# Designing a minibinder against Y121

The target is Y121, from Enterocytozoonidae.

Target sequence: MADAETKRKIQQIQKEVEGNFNEYLKREYALKMEFQKQNEGILAERDSLFQKMEEDEMREMMTAALDNFPEIHSKLPVVVVGEDECYDCEFIKFIKAEYLENYRIKVTVDLFENPYVEQTRLERTFGFMAREEGAMQLTYKDGVESCPLFAYFESDDETLEMFDLFYEFYANLPFYAYSEE

Starting binder, 75 residues: GPTPEEAERFVNLFRSFLRRDGLEDELAEFEKDPTFEGADRSNERTYAKYAKKGDPQVVTKLRILARIFRKLARR

Structure prediction before any mutation:
């Protein structure tokens, strides 16, 4: 049986392991930030081309991309169409994910007019080493329940796993949208 | 294009949508030509009507159905 002193020693050792992991996260963030900075002008030019698309073209591109990215597609609202349940990806206008200075990450989702929320933009900044921005409060339309996508923006907690999915989708959007057809 | 089974499944889905959402006039018109292509035409007419009325729930479902149709038609 471990006495109180032994338990305290084990906990102290575990804090050292946690500290080493935190330093690993800082190094990983620095590498990701460097890569992002290398591409930021290129992605800004790409994104400006998307912003010039007509609404129907943008909607078609985004739905095609989401159809090919189940990790986000499965987080969207479920709509009953006839006797089937379908994920609604038709209201997502654009998704952007970016690393910010001081160990922060940001996800932005622009929305078309939709039956779920009054907002046209969902936005959340998370810090994993620095002060965390507050959770977003969504204004749901009558009878609408949350879904994993909306919960992400309303959550007090963030895992890098979800951000990594948003970043993969954003950075490689044309791969998912313009795959062989 | 869709297999006969896929086309029939889509037609049944579209009919079920019209019925469950209470689109009775649209259902009656669709039943005059209840084919895969007829469902697409019915969806376009219904979309034009409900996009003007600002009914986002019906419009959302019509967009989903239009996308399913396009995916099947392109095969």
């Amino acid at each position: 049986m471990a006495d109180a002193e032994t338990k305290r020693k084990i906990q102290q050792i575990q804090k050292e392991v946690e500290g080493n992991f935190n330093e690993y996260l800082k190094r990983e963030y620095a590498l990701k930030m460097e890569f992002q900075k290398q591409n930021e002008g290129i992605l800004a030019e790409r994104d400006s081309l998307f912003q010039k698309m007509e609404e129907d073209e943008m909607r078609e591109m985004m739905t095609a991309a989401l159809d090919n990215f189940p990790e986000i597609h499965s987080k969207l609202p479920v709509v009953v169409v006839g006797e089937d349940e379908c994920y609604d990806c038709e209201f997502i206008k654009f998704i952007k994910a970016e690393y910010l200075e001081n160990y922060r990450i940001k996800v932005t989702v622009d929305l078309f007019e939709n039956p779920y929320v009054e907002q046209t933009r969902l936005e959340r900044t998370f810090g994993f080493m620095a002060r965390e921005e507050g959770a977003m409060q969504l204004t749901y339309k009558d009878g609408v329940e949350s879904c994993p996508l909306f919960a992400y923006f309303e959550s007090d907690d963030e895992t890098l796993e979800m951000f990594d999915l948003f970043y993969e989708f954003y950075a490689n959007l044309p791969f998912y949208a313009y795959s062989e057809e | 294009g869709p297999t006969p089974e896929e086309a029939e499944r889509f037609v049944n889905l579209f009919r079920s949508f019209l019925r469950r959402d209470g689109l009775e006039d649209e259902l009656a018109e669709f039943e005059k030509d209840p084919t895969f292509e007829g469902a697409d035409r019915s969806n376009e007419r219904t979309y034009a009507k409900y996009a003007k009325k600002g009914d986002p729930q019906v419009v959302t479902k019509l967009r989903i159905l239009a996308r399913i149709f396009r995916k099947l038609a392109r095969r």

The structures and effects described here are computed predictions, plausible but untested by experiment.

## The target's Val79–Asp84 stretch and Asp67 helix

We begin with Arg20→Lys/Gln57→Glu in the binder, which is predicted to improve binding. In the first helix, Arg20 hydrogen-bonds to the backbone of target Gly82. Lysine stays against that glycine but trades the bond for a salt bridge with target Glu83, plausibly a better use of a positive charge on this acidic loop. Position 57 only grazes target Pro115 either way. Both swaps enter the baseline, our best design so far.

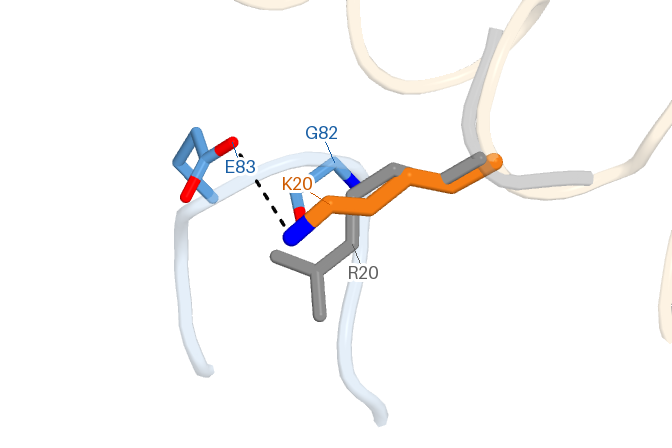
Arg20→Lys beside target Gly82 and Glu83, with the old side chain gray, the new one orange and target residues blue. Only one of the repeated predictions is pictured each time, with dashes for its possible hydrogen bonds; the description keeps to bonds found in a majority of the models.

With Arg63→Ala/Lys71→Leu, in the binder's fourth helix, predicted affinity falls sharply. Alanine removes a positive charge near target Arg59, which sounds attractive, but also gives up contact with that residue. Leucine cannot replace Lys71's salt bridge to target Asp67. Binder Lys61 loses its hydrogen bond to the backbone of target Val80, and binder Arg70 its salt bridge to target Glu60.

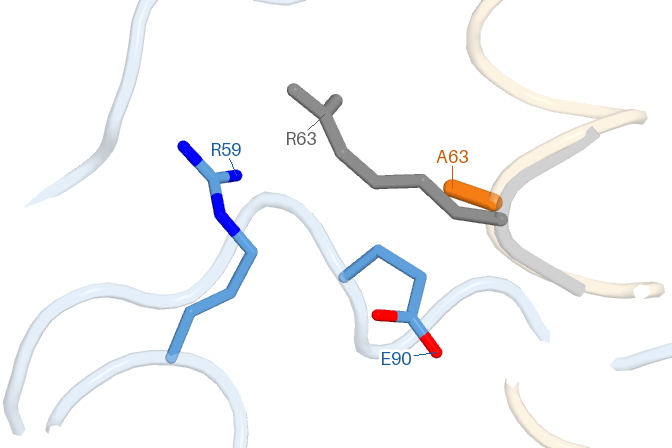
Arg63→Ala with target Arg59 and Glu90.

Arg9→Tyr/Phe17→Arg ranks far lower than the baseline. Tyrosine turns a salt bridge with target Asp84 into a hydrogen bond, while arginine puts a charge against target Val81, where a nonpolar ring is probably more suitable. Despite some new contacts elsewhere, binder Lys61 lets go of target Val80 and Val81, and Lys71 loses its salt bridge.

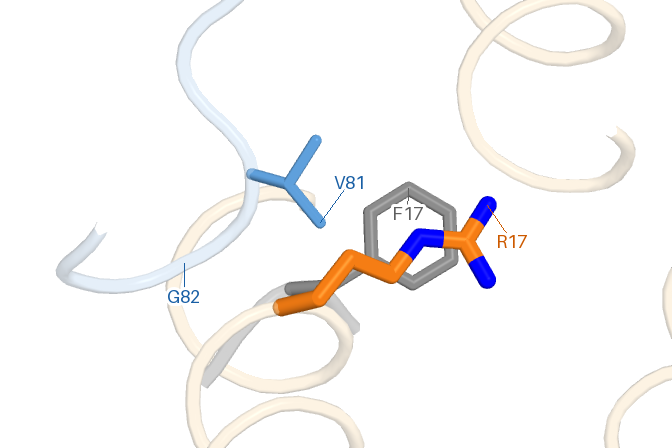
Phe17→Arg with target Val81 and Gly82.

Leu13→Ala/Ser16→Glu is predicted to be very harmful. Leucine rests against target Asp84, which alanine hardly reaches. Serine hydrogen-bonds to target Glu83, whereas glutamate brings a like charge close to it. Binder Phe17 and Lys20 also lose packing, suggesting that the first helix sits less snugly.

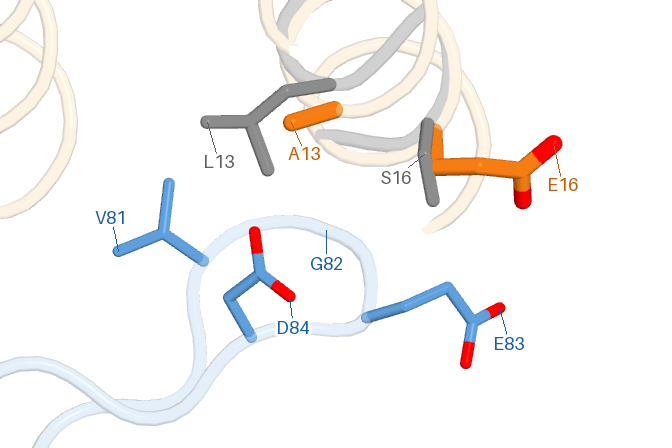
Leu13→Ala/Ser16→Glu along target Val81, Gly82, Glu83 and Asp84.

Next comes Leu13→Met/Phe17→Leu, and it ranks much lower. Methionine reaches target Val81 as well as Asp84, and leucine still meets Val81, yet the hydrogen bonds from binder Ser16 and Lys61 disappear. Shape may matter here as much as nonpolar character.

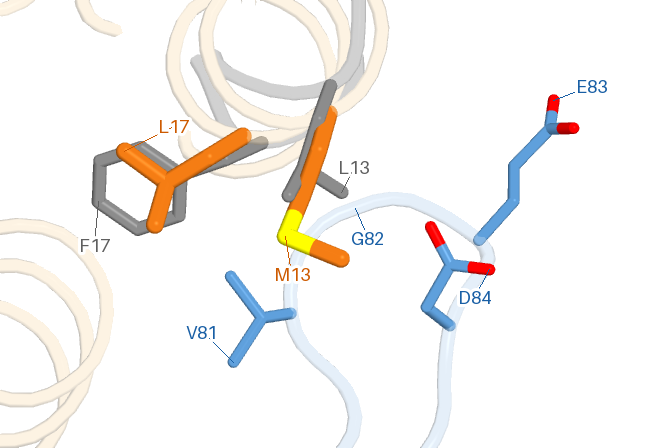
Leu13→Met/Phe17→Leu beside target Val81 and Asp84.

## The target's strands and Pro115 loop

Pro56→Tyr/Lys61→Leu is predicted to impair binding severely. Tyrosine adds target Glu113 to proline's contact with Pro115. But lysine does two jobs: its carbon chain lies across target Val79 and Val81, and its tip bonds to the Val80 backbone. Leucine keeps only Val79, a likely source of the damage, and binder Phe17 comes away from Val81.

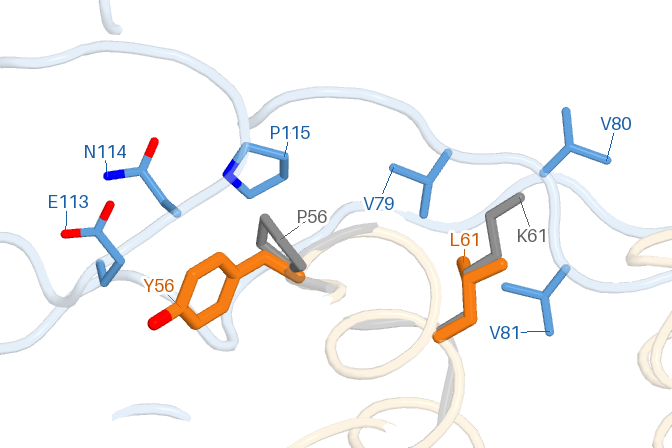
Pro56→Tyr/Lys61→Leu with target Val79–Val81 and Glu113–Pro115.

For Glu57→Ala/Ile64→Arg, the fall in predicted affinity is steep. The variant cannot be placed reliably on the target, so its contacts are unknown. In the baseline, Glu57 is peripheral, while Ile64 nestles among target Val81, Cys86 and Asp88. A long, charged side chain in that spot is the stronger suspect.

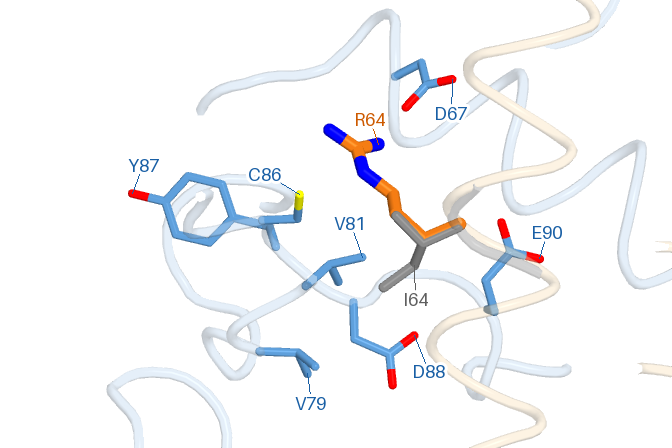
Ile64→Arg, laid onto the baseline's pose, near target Val79, Val81, Cys86 and Asp88.

## The binder's lysines

Lys71→His, on its own, is predicted to be harmful. Histidine is shorter and mostly neutral, and the salt bridge to target Asp67 gives way to no lasting contact. The hydrogen bonds from binder Ser16 and Lys61 go too, so this charge pair may help steady the wider interface.

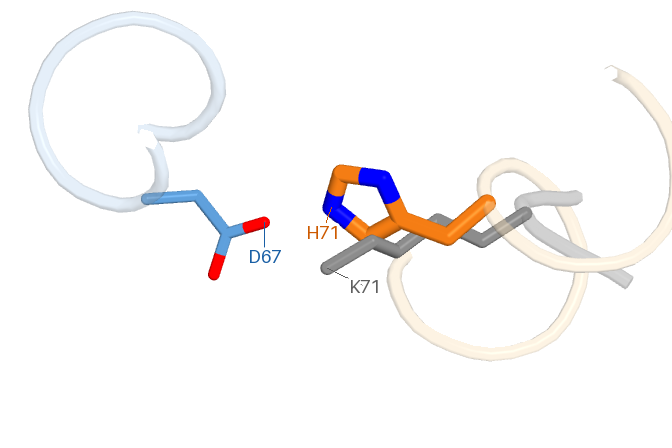
Lys71→His with target Asp67.

Lys20→Arg/Lys71→Tyr ranks lower. Arginine regains its bond to the backbone of target Gly82 at the expense of the Glu83 salt bridge, and binder Ser16 also releases Glu83. Tyrosine, like histidine, finds no stable partner in place of target Asp67.

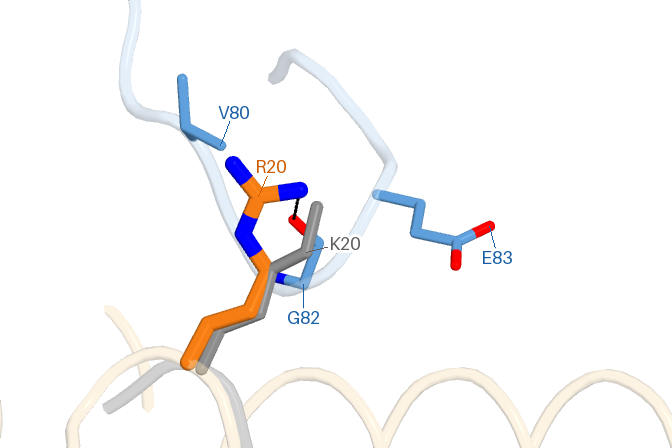
Lys20→Arg with target Val80, Gly82 and Glu83.

Predicted affinity falls with Lys61→Arg/Arg74→Lys. Arginine keeps the bond to target Val80 and the contact with Val81, but leaves Val79, so preserving charge does not preserve fit. Position 74 loses only a glancing contact with target Glu180, and binder Ser16 again loses its hydrogen bond.

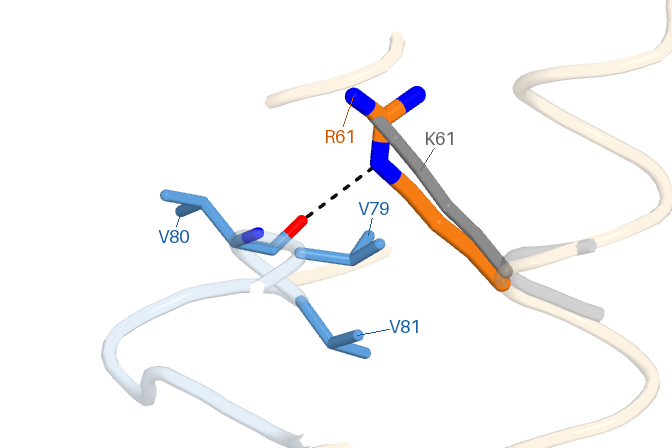
Lys61→Arg over target Val79, Val80 and Val81.

## The binder's third helix and the start of its fourth

Tyr47→Met/Ala51→Lys is predicted to be helpful. Neither third-helix position makes sustained contact with the target, before or after. Binder Thr60 newly meets target Pro115, but the contacts do not really explain the gain. Both swaps join the baseline.

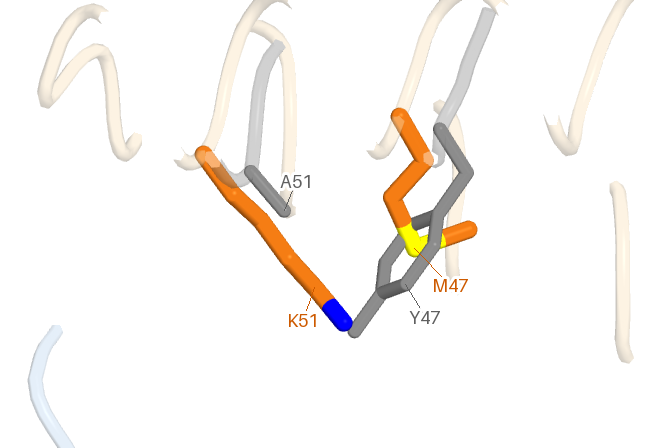
Tyr47→Met/Ala51→Lys, with no target residue close enough to draw.

Now take Pro56→Leu alone: predicted affinity rises. At this stage proline touches target Asn114 and Pro115, and leucine extends that to Glu113. The longer nonpolar side chain apparently covers the loop better, even though binder Thr60 slips off Pro115. We carry Leu56 forward.

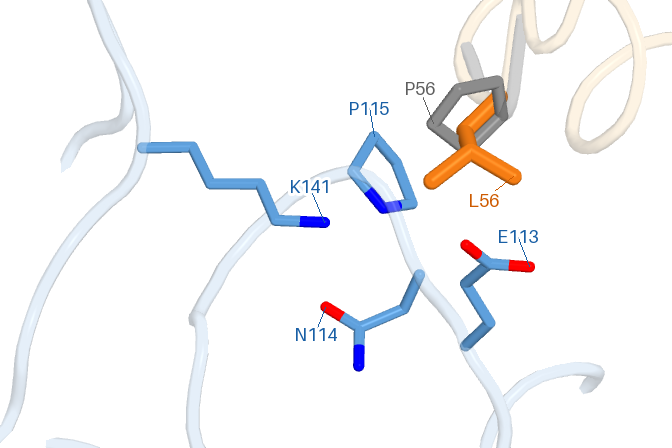
Pro56→Leu with target Glu113, Asn114, Pro115 and Lys141.

## Along the binder's fourth helix

Ser16→Thr/Arg67→Glu is predicted to impair binding. Threonine stays against target Gly82 but lacks serine's hydrogen bond to Glu83, and binder Lys20 loses touch with Gly82. Binder Arg67 hydrogen-bonds to target Thr63 and forms a salt bridge with target Asp67. Glutamate loses both and probably meets repulsion from target Asp67 and Glu90.

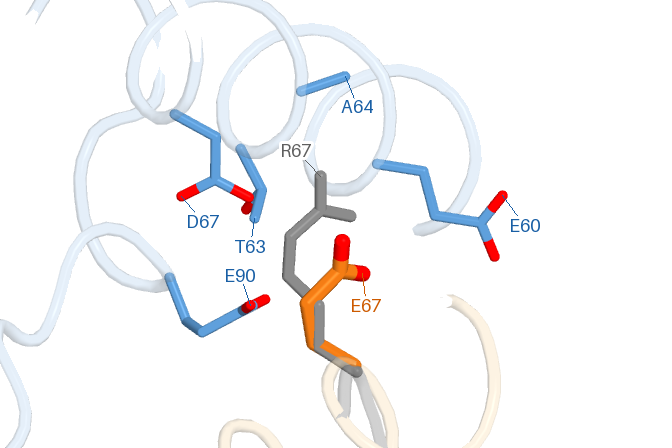
Arg67→Glu near target Thr63, Ala64, Asp67 and Glu90.

The variant Leu56→Phe/Arg63→Ala ranks far lower. Phenylalanine touches the same loop residues as leucine, while alanine again keeps target Glu90 and gives up Arg59. Both variants containing Ala63 fare very poorly, which suggests that the arginine's reach outweighs its awkward positive neighbour, though that swap is never tested alone.

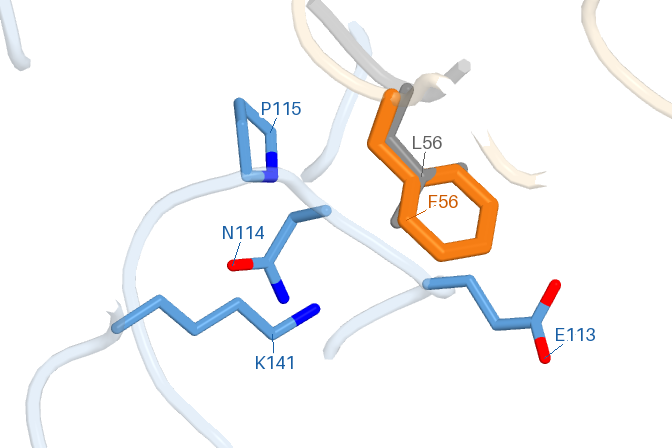
Leu56→Phe with target Glu113, Asn114, Pro115 and Lys141.

Arg74→Glu is predicted to be harmless, ranking about level with the baseline. This is despite losing the salt bridges that Arg74 now makes with target Glu60 and Glu181, along with binder Arg67's bond to target Thr63. Charge pairs at this end of the helix may be exposed to water and contribute little. With no gain, the baseline keeps arginine.

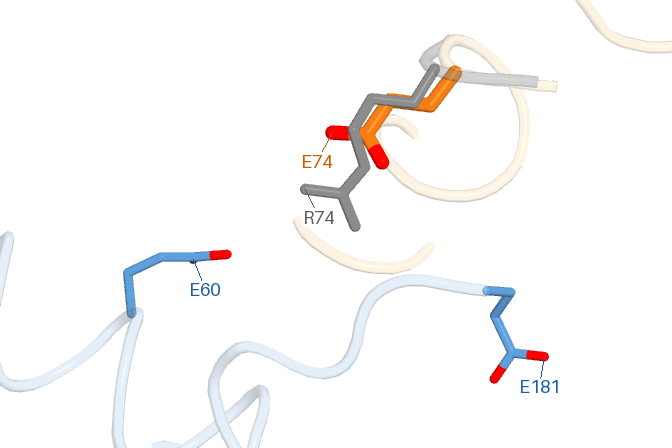
Arg74→Glu with target Glu60 and Glu181.

Leu56→Glu/Lys61→His is predicted to be highly harmful. Glutamate still covers the loop but sets a negative charge beside target Glu113. Histidine holds only target Val79, losing Val81 and the Val80 backbone bond. The binder shifts position, and its Leu13, Phe17 and Lys20 all lose packing.

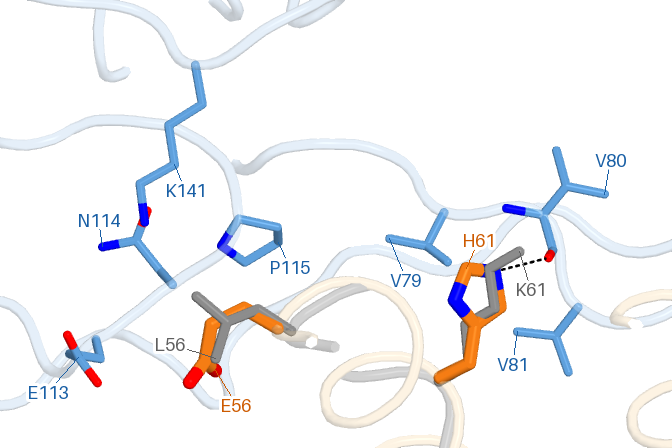
Leu56→Glu/Lys61→His with target Val79–Val81 and Glu113–Pro115.

Arg67→Tyr/Ile68→Lys ranks higher. Tyrosine gives up arginine's salt bridge and its bond to target Thr63, but lies along target Thr63, Ala64 and Asp67 and hydrogen-bonds to that aspartate. A broad ring with a polar tip may suit this helix face. Lys68 just brushes target Cys86, where isoleucine had no regular contact, and binder Ser16 adds a bond to the backbone of target Glu83. The swaps are kept together, and their separate shares are unknown.

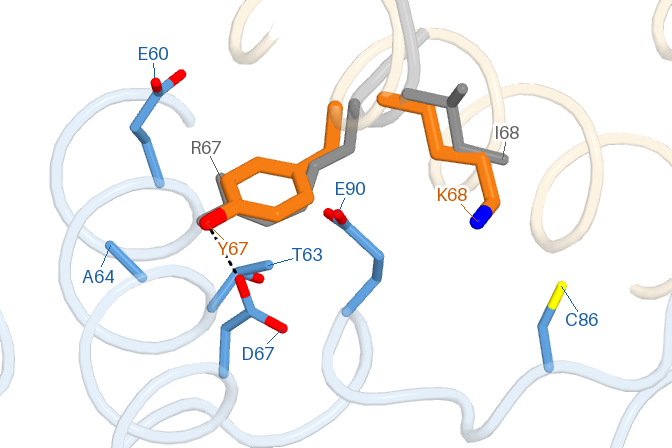
Arg67→Tyr/Ile68→Lys near target Thr63, Ala64, Asp67 and Cys86.

## What Y121 wants from a binder

That variant is the best overall. It carries Arg20→Lys/Tyr47→Met/Ala51→Lys/Pro56→Leu/Gln57→Glu/Arg67→Tyr/Ile68→Lys, ranks far higher than the starting design and has a confidently predicted interface.

Final binder: GPTPEEAERFVNLFRSFLRKDGLEDELAEFEKDPTFEGADRSNERTMAKYKKKGDLEVVTKLRILAYKFRKLARR

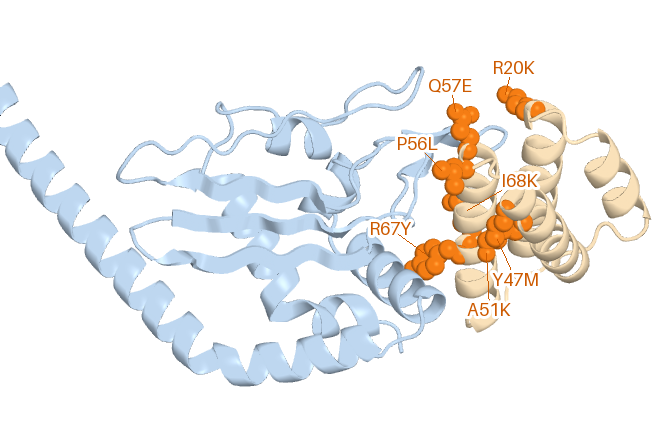
The final complex, with the target pale blue, the binder pale orange and side chains that differ from the start as orange spheres.

The predictions favor a nonpolar centre around target Val79 and Val81, supplied by binder Phe17, Ile64 and Leu65, with Lys61 both covering the valines and bonding to the Val80 backbone. Along the target's Gly82–Asp84 stretch, they favor leucine at binder position 13, a small hydrogen-bonding serine at 16 and lysine at 20.

At the target's Pro115 loop, the favored residue is leucine at binder position 56. Facing the target's Asp67 helix, the predictions prefer lysine at 71, tyrosine at 67 alongside Lys68, and keeping the long arginine at 63. Position 74 appears tolerant.

They argue against putting charge into the nonpolar centre, adding acids at binder positions 16, 56 or 67 next to the target's own acids, and replacing Lys61 or Lys71. Most of these lessons are inferred from paired swaps; the most direct evidence is for Leu56, Lys71 and the tolerance at 74.